# Side-chain replacements in a nanobody directed at a halobacterial protein

The starting design is a 119-residue nanobody, modelled with all three of its binding loops against a prephenate dehydratase domain-containing protein from Halobacteria. The target sequence may represent just one domain.

Target: MAKIAYEGPDGTASEEVAAENITDSGKVQGVRIRLEDESFIHLPYTRVYWIRMSEEEGRVDYSSA

Starting design: EVQLVESGGGLVQAGGSLRLSCAASGFTGGLYIMGWYRQAPGKQRVVVASITNAGYIYYANSVKGRFTISRDNAKNTVYLQMNSLKPEDTAVYYCARIGFLGGKLVQSWGQGTQVTVSS

Predicted starting complex, target first:
């Protein structure tokens, strides 16, 4: 699961979704979030505050860098 | 493939200062967020501070006014200036980058650097 915090219409908002549901929209220089009800939130990059991902989704490879 | 190299950790007396650095390589444009997380023994890794490529900065309440995150875009390096350190700041500090690779959200971590604040 990943949590994304952003500037919503009523101030700071957040969503917790599987990381695969947070994608680069490409069309508007922003982030697309798919919600559980199959609706979408589109955010300009400038409205994203932070993202937290689980450790398993944030794996890092140091080996041959 | 993203690589993150931390430096600057160590042992310091309470009230002292340390500056952490995190150099990143192997990533390209789009949204990305770089930041610092910390993990004390037996506790969950928690966000300390982060900065987006658009310049938005977040601080955990426990460090506001004492820690400052900054970025040098030319060097792809993020810094954490830690002032007025307290024993409760003792933890392993991890640099992390979150960004898109192939359109998918990916998080990468550094190996961590120990910060120990003695009373």
């Amino acid at each position: 699961m990943a949590k994304i915090a952003y500037e919503g219409p009523d101030g700071t908002a957040s969503e917790e979704v599987a990381a695969e549901n947070i994608t680069d929209s490409g069309k508007v220089q922003g982030v697309r979030i798919r919600l559980e009800d199959e609706s979408f939130i589109h955010l300009p990059y400038t409205r994203v505050y932070w993202i937290r991902m689980s450790e398993e989704e944030g794996r890092v490879d140091y080996s041959s860098a | 493939e993203v690589q993150l190299v931390e430096s600057g950790g160590g042992l310091v007396q309470a009230g002292g200062s340390l500056r952490l650095s995190c150099a990143a390589s192997g990533f390209t444009g789009g949204l990305y967020i770089m930041g610092w997380y910390r993990q004390a023994p037996g506790k969950q890794r928690v966000v300390v501070a982060s900065i987006t490529n658009a310049g938005y900065i977040y601080y955990a309440n426990s460090v506001k006014g004492r820690f400052t995150i900054s970025r040098d875009n030319a060097k792809n390096t993020v810094y954490l200036q830690m002032n007025s350190l307290k024993p409760e700041d003792t933890a392993v500090y991890y640099c992390a980058r979150i960004g898109f690779l192939g359109g998918k959200l990916v998080q990468s971590w550094g190996q961590g650097t120990q910060v120990t604040v003695s009373s």

Residues are numbered sequentially along each chain, without an antibody numbering scheme. In CDR1, Leu31 rests on target Tyr45 and Val48, and Ile33 on target Trp50 and Ile51. In CDR2, Ala54, Tyr56 and Tyr58 follow the target from the helical Thr46 to the strand residues Tyr49 and Trp50. In CDR3, Ile98, Phe100, Leu105 and Gln107 cover a largely nonpolar target surface that includes Ile22, Val31, Ile51 and Met53.

All structures and outcomes here are model predictions, and experiments might show something different. Each mutant is compared with the template, the best design up to that point.

## Tyrosine 56 to tryptophan, glutamine 107 to aspartate

Binder Tyr56 lies against target Thr46 and Tyr49 and hydrogen bonds to the Thr46 backbone, while Gln107 touches target Met53. The mutant is computed to be unfavorable. It has no reliable placement, but the larger ring may fit poorly, or the carboxylate may be ill suited beside methionine.

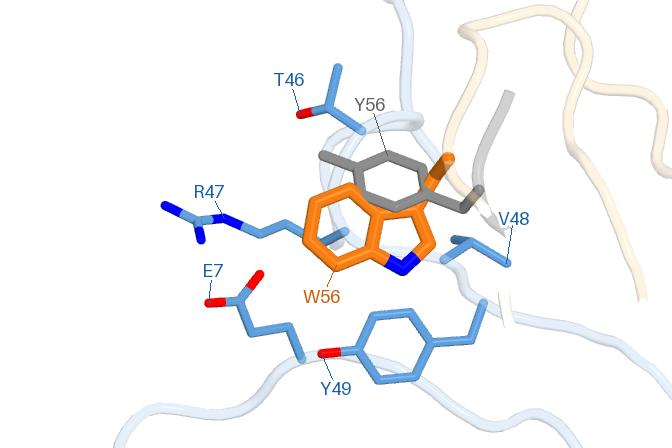
Tyrosine 56 to tryptophan near target Thr46 and Tyr49, with the old side chain gray, the new one orange and target residues blue. Each close-up shows one of several predicted models, with close polar atoms joined by dashes; only those that persist from model to model count as bonds in the text.

## Tyrosine 56 to serine, glutamine 107 to histidine

These replacements alter the same contacts with target Thr46, Tyr49 and Met53. The pair is predicted to be neutral, and the template stays. In a shifted pose, Ser56 keeps the hydrogen bond without the ring's packing, and His107 meets target Met53 and Gly58. Gains elsewhere, including binder Val47 against target Trp50, may offset the lost ring.

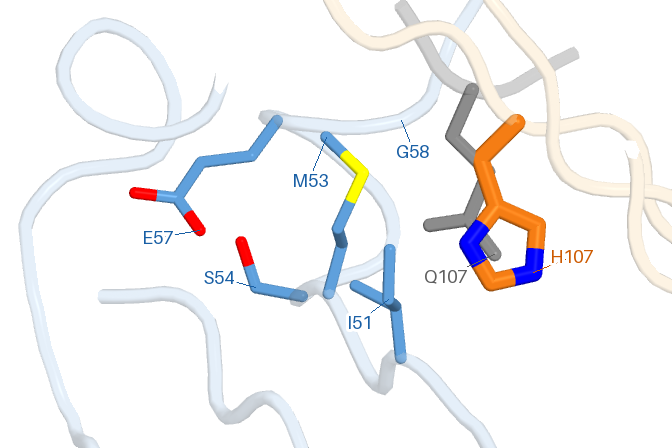
Glutamine 107 to histidine, with target Met53 and Gly58.

## Threonine 52 to glycine, leucine 105 to phenylalanine

Binder Thr52 only grazes target Val48 and Tyr49, whereas Leu105 nestles among target Ile22, Ile51 and Met53. This combination is predicted to be strongly deleterious, and its pose is uncertain. A rigid ring may crowd the leucine's site, and glycine may loosen CDR2.

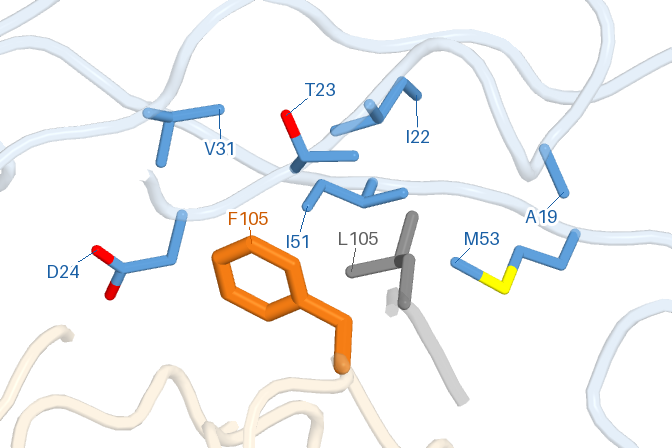
Leucine 105 to phenylalanine, with target Ile22, Ile51 and Met53.

## Serine 50 to asparagine, leucine 105 to phenylalanine

The same replacement of Leu105 now accompanies one at binder Ser50, which lightly touches target Tyr49 and Trp50. The result is computed to be strongly unfavorable. No dependable pose emerges, and suspicion falls on the shared phenylalanine, although neither mutant isolates it.

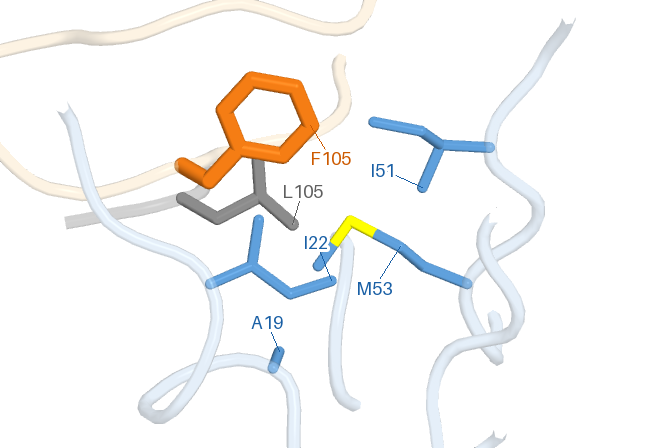
Leucine 105 to phenylalanine beside target Ala19, Ile22 and Ile51.

## Phenylalanine 100 to aspartate, serine 108 to valine

Binder Phe100 covers target Ile22, Thr23, Asp24 and Val31, while Ser108 brushes target Arg59. Replacing both is predicted to be deleterious. The new contacts are uncertain, but aspartate would remove a broad nonpolar face and could repel target Asp24.

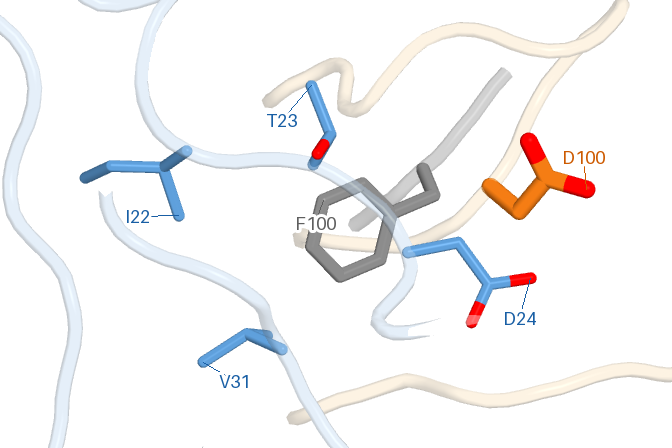
Phenylalanine 100 to aspartate, with target Ile22, Asp24 and Val31.

## Leucine 105 to phenylalanine, valine 106 to phenylalanine

Binder Leu105 occupies the target's nonpolar patch, and its neighbor Val106 just reaches target Met53. The mutant is computed to be unfavorable and cannot be placed with confidence. Both new residues are hydrophobic, which suggests that shape matters here as well as oiliness.

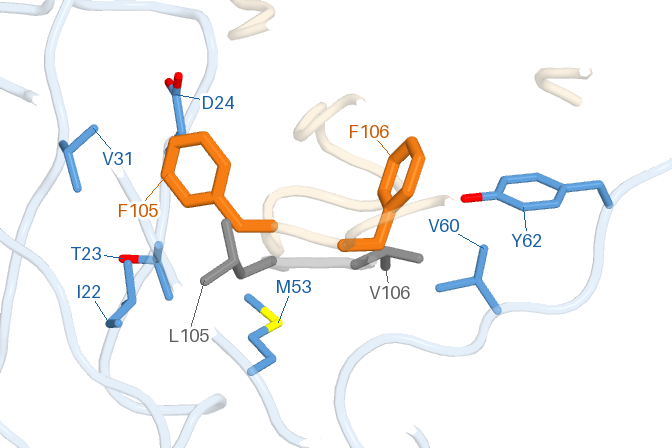
Leucine 105 and valine 106 to phenylalanine, with target Ile22, Met53 and Val60.

## Phenylalanine 100 to arginine, valine 106 to methionine

Binder Phe100 lies along the target loop from Ile22 to Asp24, while Val106 is at the margin of target Met53. These replacements are predicted to be strongly deleterious, leaving no trustworthy pose. Arginine could in principle pair with Asp24, but any such attraction apparently fails to repay what is lost.

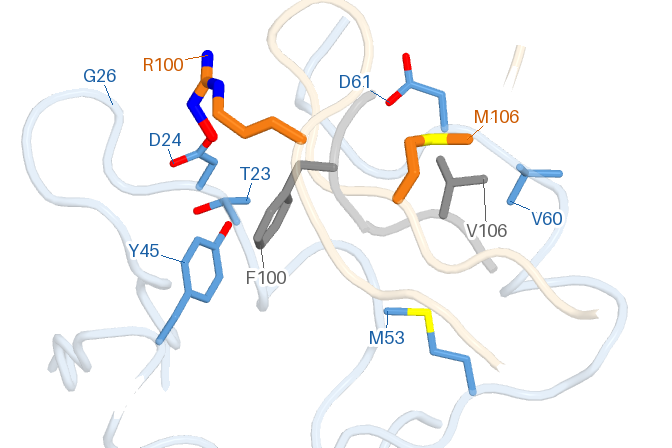
Phenylalanine 100 to arginine and valine 106 to methionine, with target Asp24, Met53 and Val60.

## Asparagine 53 to isoleucine, tyrosine 58 to glutamate

Binder Asn53 has no steady partner, and Tyr58 leans on target Trp50. The change is predicted to be neutral and is not kept. Binder Ile53 skims target Tyr45, Glu58 still meets Trp50, and binder Val2 and Leu101 reach target Tyr62. The ring at position 58 seems dispensable, though the added contacts may mask a cost.

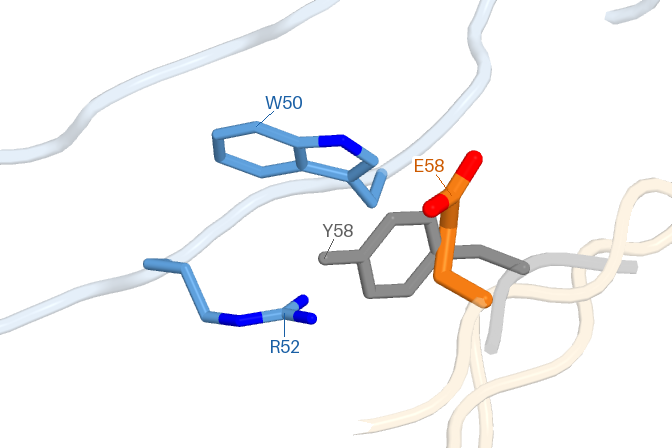
Tyrosine 58 to glutamate, with target Trp50 and Arg52.

## Phenylalanine 100 to tyrosine, leucine 105 to threonine

Binder Phe100 and Leu105 share target Ile22 and cover the surface around it. Their joint replacement is computed to be unfavorable. With the pose unresolved, one plausible cause is the cost of burying new hydroxyl groups, and another is threonine's shorter reach.

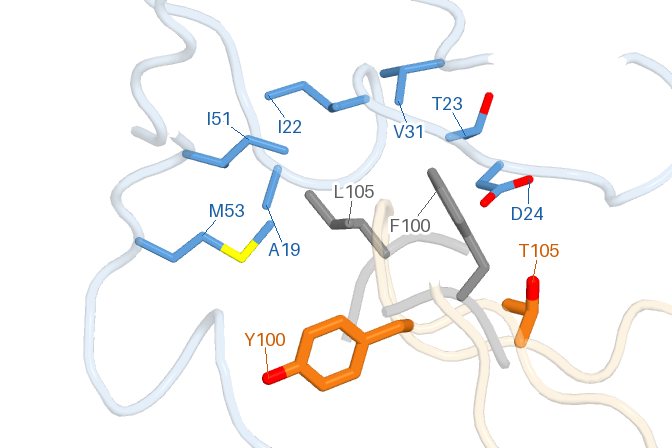
Phenylalanine 100 to tyrosine and leucine 105 to threonine, with target Ile22, Val31 and Ile51.

## Tyrosine 56 to phenylalanine, serine 108 to asparagine

Binder Tyr56 hydrogen bonds to the target Thr46 backbone, and Ser108 has only a glancing contact with target Arg59. The mutant is predicted to be beneficial and becomes the template. Phe56 retains only target Tyr49, and Asn108 has no stable contact. Elsewhere, the backbones of binder Leu31 and Gly103 gain hydrogen bonds to target Asp24, so the benefit may come indirectly from how the loops settle.

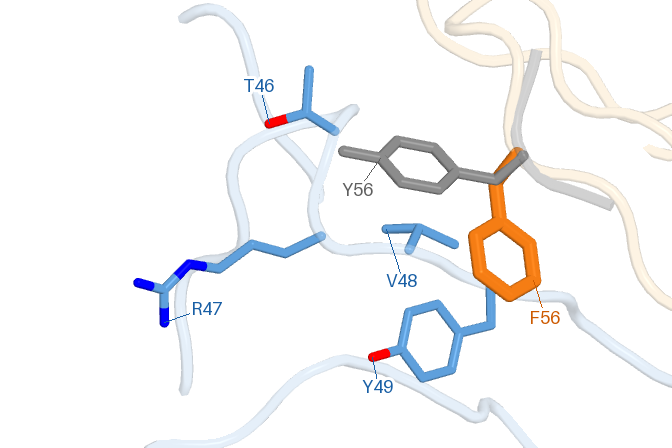
Tyrosine 56 to phenylalanine, with target Thr46 and Tyr49.

## Phenylalanine 56 to tyrosine, phenylalanine 100 to aspartate

In the new template, Phe56 touches target Tyr49, and Phe100 still covers the target's Asp24 loop and Val31. This pair is computed to be strongly unfavorable, with no reliable pose. Since tyrosine 56 is accommodated in the starting design, aspartate is the likelier cause.

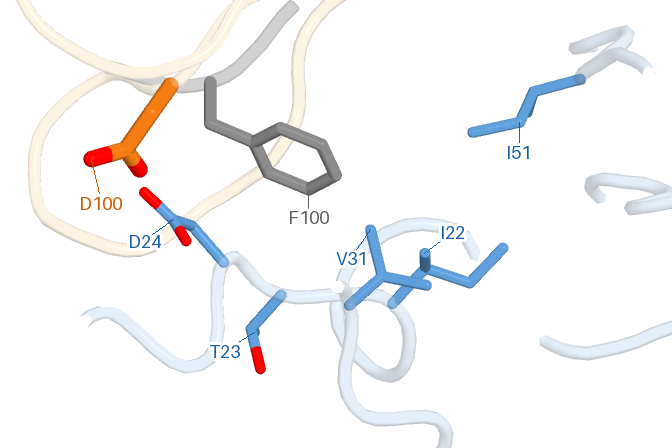
Phenylalanine 100 to aspartate near target Ile22, Asp24 and Ile51.

## Alanine 54 to glycine, phenylalanine 100 to glutamine

Binder Ala54 now touches target Tyr45 and Thr46, while Phe100 spans target Ile22 to Asp24 and Val31. The mutant is predicted to be strongly deleterious. Its placement is doubtful, but both replacements remove nonpolar surface, and even an uncharged polar group may substitute poorly for the ring.

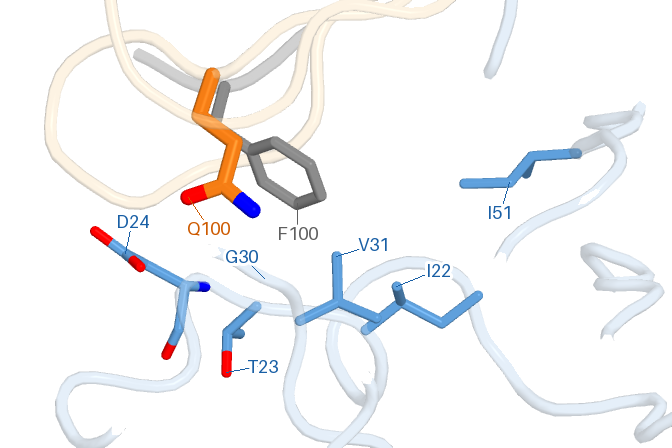
Phenylalanine 100 to glutamine, with target Ile22, Asp24 and Val31.

## Alanine 54 to histidine, phenylalanine 56 to tyrosine

Binder Ala54 offers a methyl group to target Tyr45 and Thr46, and Phe56 adjoins target Tyr49. The combination is computed to be favorable, and both replacements are carried forward. His54 and Tyr56 keep those partners, binder Arg45 comes against target Glu55, and Leu31 loses its bond to target Asp24. Histidine may cover the helix more fully, although its contribution is not isolated.

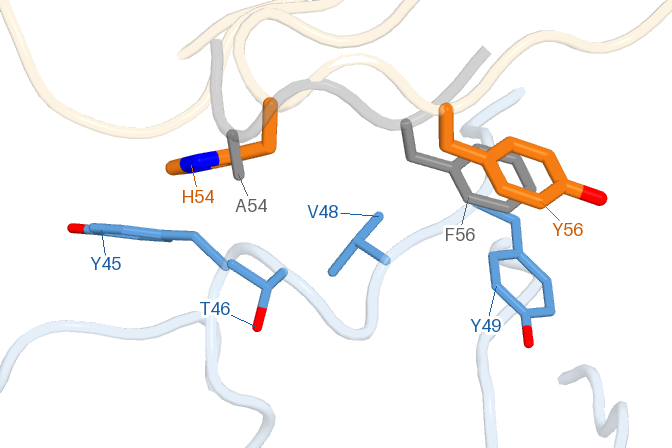
Alanine 54 to histidine and phenylalanine 56 to tyrosine, with target Tyr45, Thr46 and Tyr49.

## Tyrosine 56 to leucine, glycine 103 to methionine

Binder Tyr56 rests on target Tyr49, and Gly103 shares a backbone hydrogen bond with target Asp24. Together the replacements are predicted to be strongly deleterious. Leu56 contacts target Arg47, Val48 and Tyr49, while Met103 touches target Thr23 and lacks the backbone bond. The salt bridge from binder Arg45 to target Glu55 also disappears. Glycine may permit a loop shape that methionine resists.

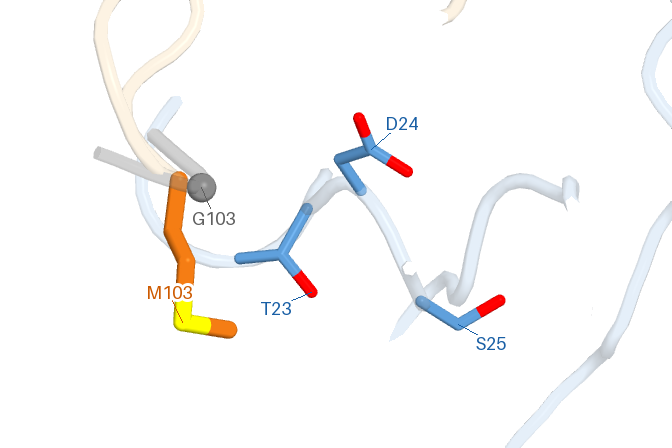
Glycine 103 to methionine, with target Thr23, Asp24 and Ser25.

## Glycine 30 to arginine, isoleucine 33 to glutamine

Binder Gly30 scarcely reaches target Tyr45, and Ile33 sits on target Trp50 and Ile51. This mutant is predicted to be beneficial and takes over as the template. Arg30 forms a salt bridge with target Asp24, and lies along and hydrogen bonds to target Tyr45. Gln33 keeps the Trp50 contact and hydrogen bonds to target Arg52 and the Ile51 backbone. Binder Tyr56 also regains its bond to target Thr46. Well-matched polar partners probably explain the gain, which belongs to the pair.

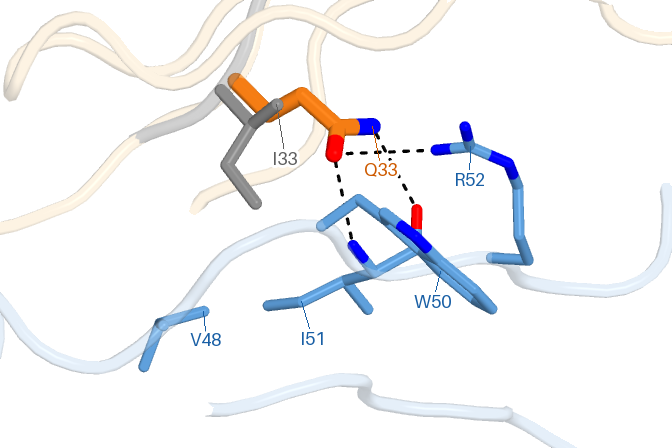
Isoleucine 33 to glutamine, with target Trp50, Ile51 and Arg52.

## Arginine 30 to lysine, histidine 54 to serine

Binder Arg30 links target Asp24 and Tyr45, while His54 covers target Tyr45 and Thr46. The result is computed to be unfavorable. Lys30 still touches Tyr45 but loses the salt bridge and hydrogen bond, and Ser54 hardly reaches the helix. Positive charge alone may not replace arginine's broad guanidinium group, and serine may be too small.

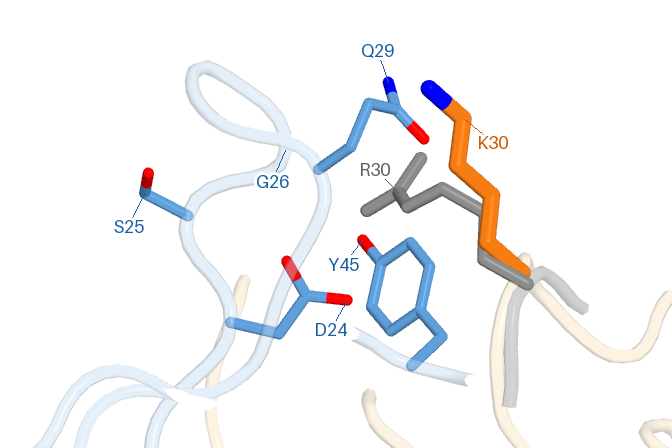
Arginine 30 to lysine, with target Asp24 and Tyr45.

## Phenylalanine 100 to tyrosine, leucine 105 to arginine

Binder Phe100 and Leu105 still shield target Ile22, Val31, Ile51 and Met53 between them. The mutant is predicted to be strongly deleterious. It lacks a credible pose, but burying a charge among those residues would probably be costly, and the added hydroxyl may contribute.

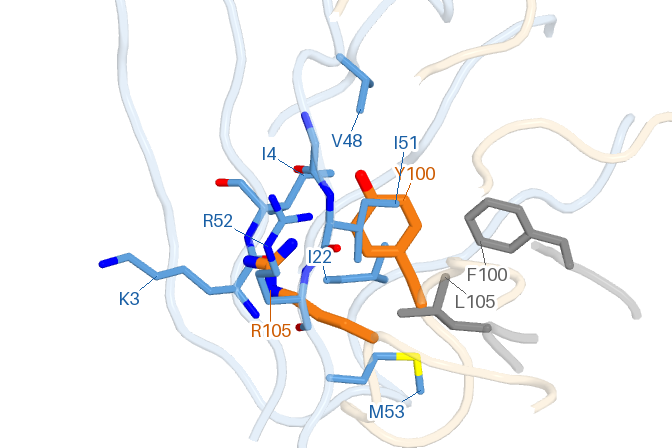
Phenylalanine 100 to tyrosine and leucine 105 to arginine, laid onto the template's pose near target Ile22, Ile51 and Met53.

## Histidine 54 to isoleucine, glutamine 107 to methionine

Binder His54 meets target Tyr45 and Thr46, while Gln107 touches target Met53 and hydrogen bonds to the backbones of target Ser54 and Gly58. The pair is computed to be unfavorable. Both new residues maintain packing, but position 107 loses its hydrogen bonds, and binder Gln33 loses its bond to target Arg52. Nonpolar contact seems not to compensate.

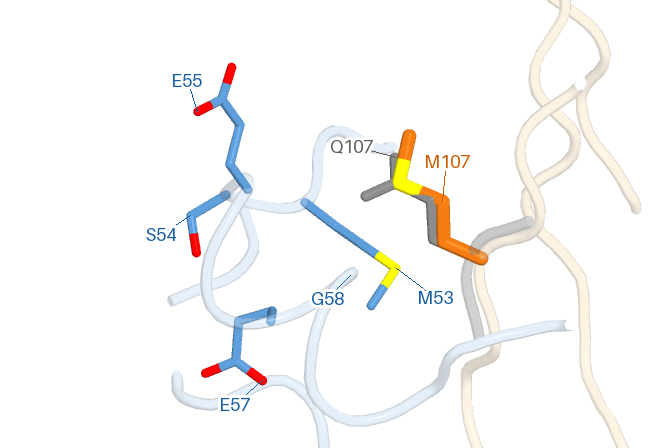
Glutamine 107 to methionine, with target Met53, Ser54 and Gly58.

## What the target asks of a binder

The best design of the series carries glycine 30 to arginine, isoleucine 33 to glutamine, alanine 54 to histidine and serine 108 to asparagine. It is computed to be far more favorable than the start, with a confidently modelled interface.

Final design: EVQLVESGGGLVQAGGSLRLSCAASGFTGRLYQMGWYRQAPGKQRVVVASITNHGYIYYANSVKGRFTISRDNAKNTVYLQMNSLKPEDTAVYYCARIGFLGGKLVQNWGQGTQVTVSS

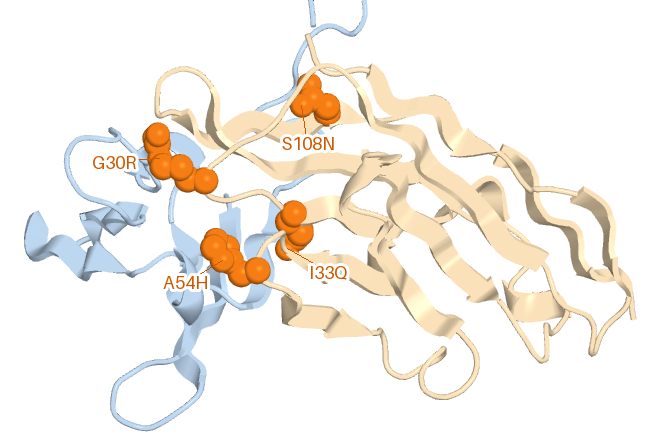
The whole final complex, with the target pale blue, the binder pale orange and the side chains that differ from the start as orange spheres.

The predictions favor a closely fitted hydrophobic center, with binder Phe100 and Leu105, supported by Ile98, over target Ile22, Val31, Ile51 and Met53. Every mutant that alters position 100 or 105 fares worse, although each carries two replacements. The choices to avoid appear to be polar or charged groups at either position and an aromatic ring at 105.

Around that center, the predictions favor polar residues with specific partners: binder Arg30 for target Asp24 and Tyr45, Gln33 for the target strand at Ile51 and Arg52, Gln107 for the target backbone at Ser54 and Gly58, and framework Arg45 for target Glu55. In CDR2, the preferred combination sets histidine 54 against the target helix and tyrosine 56 against target Tyr49, though position 56 tolerates some variety. Glycine is best retained at binder position 103, and trading the surrounding hydrogen bonds for nonpolar bulk is generally expected to weaken binding.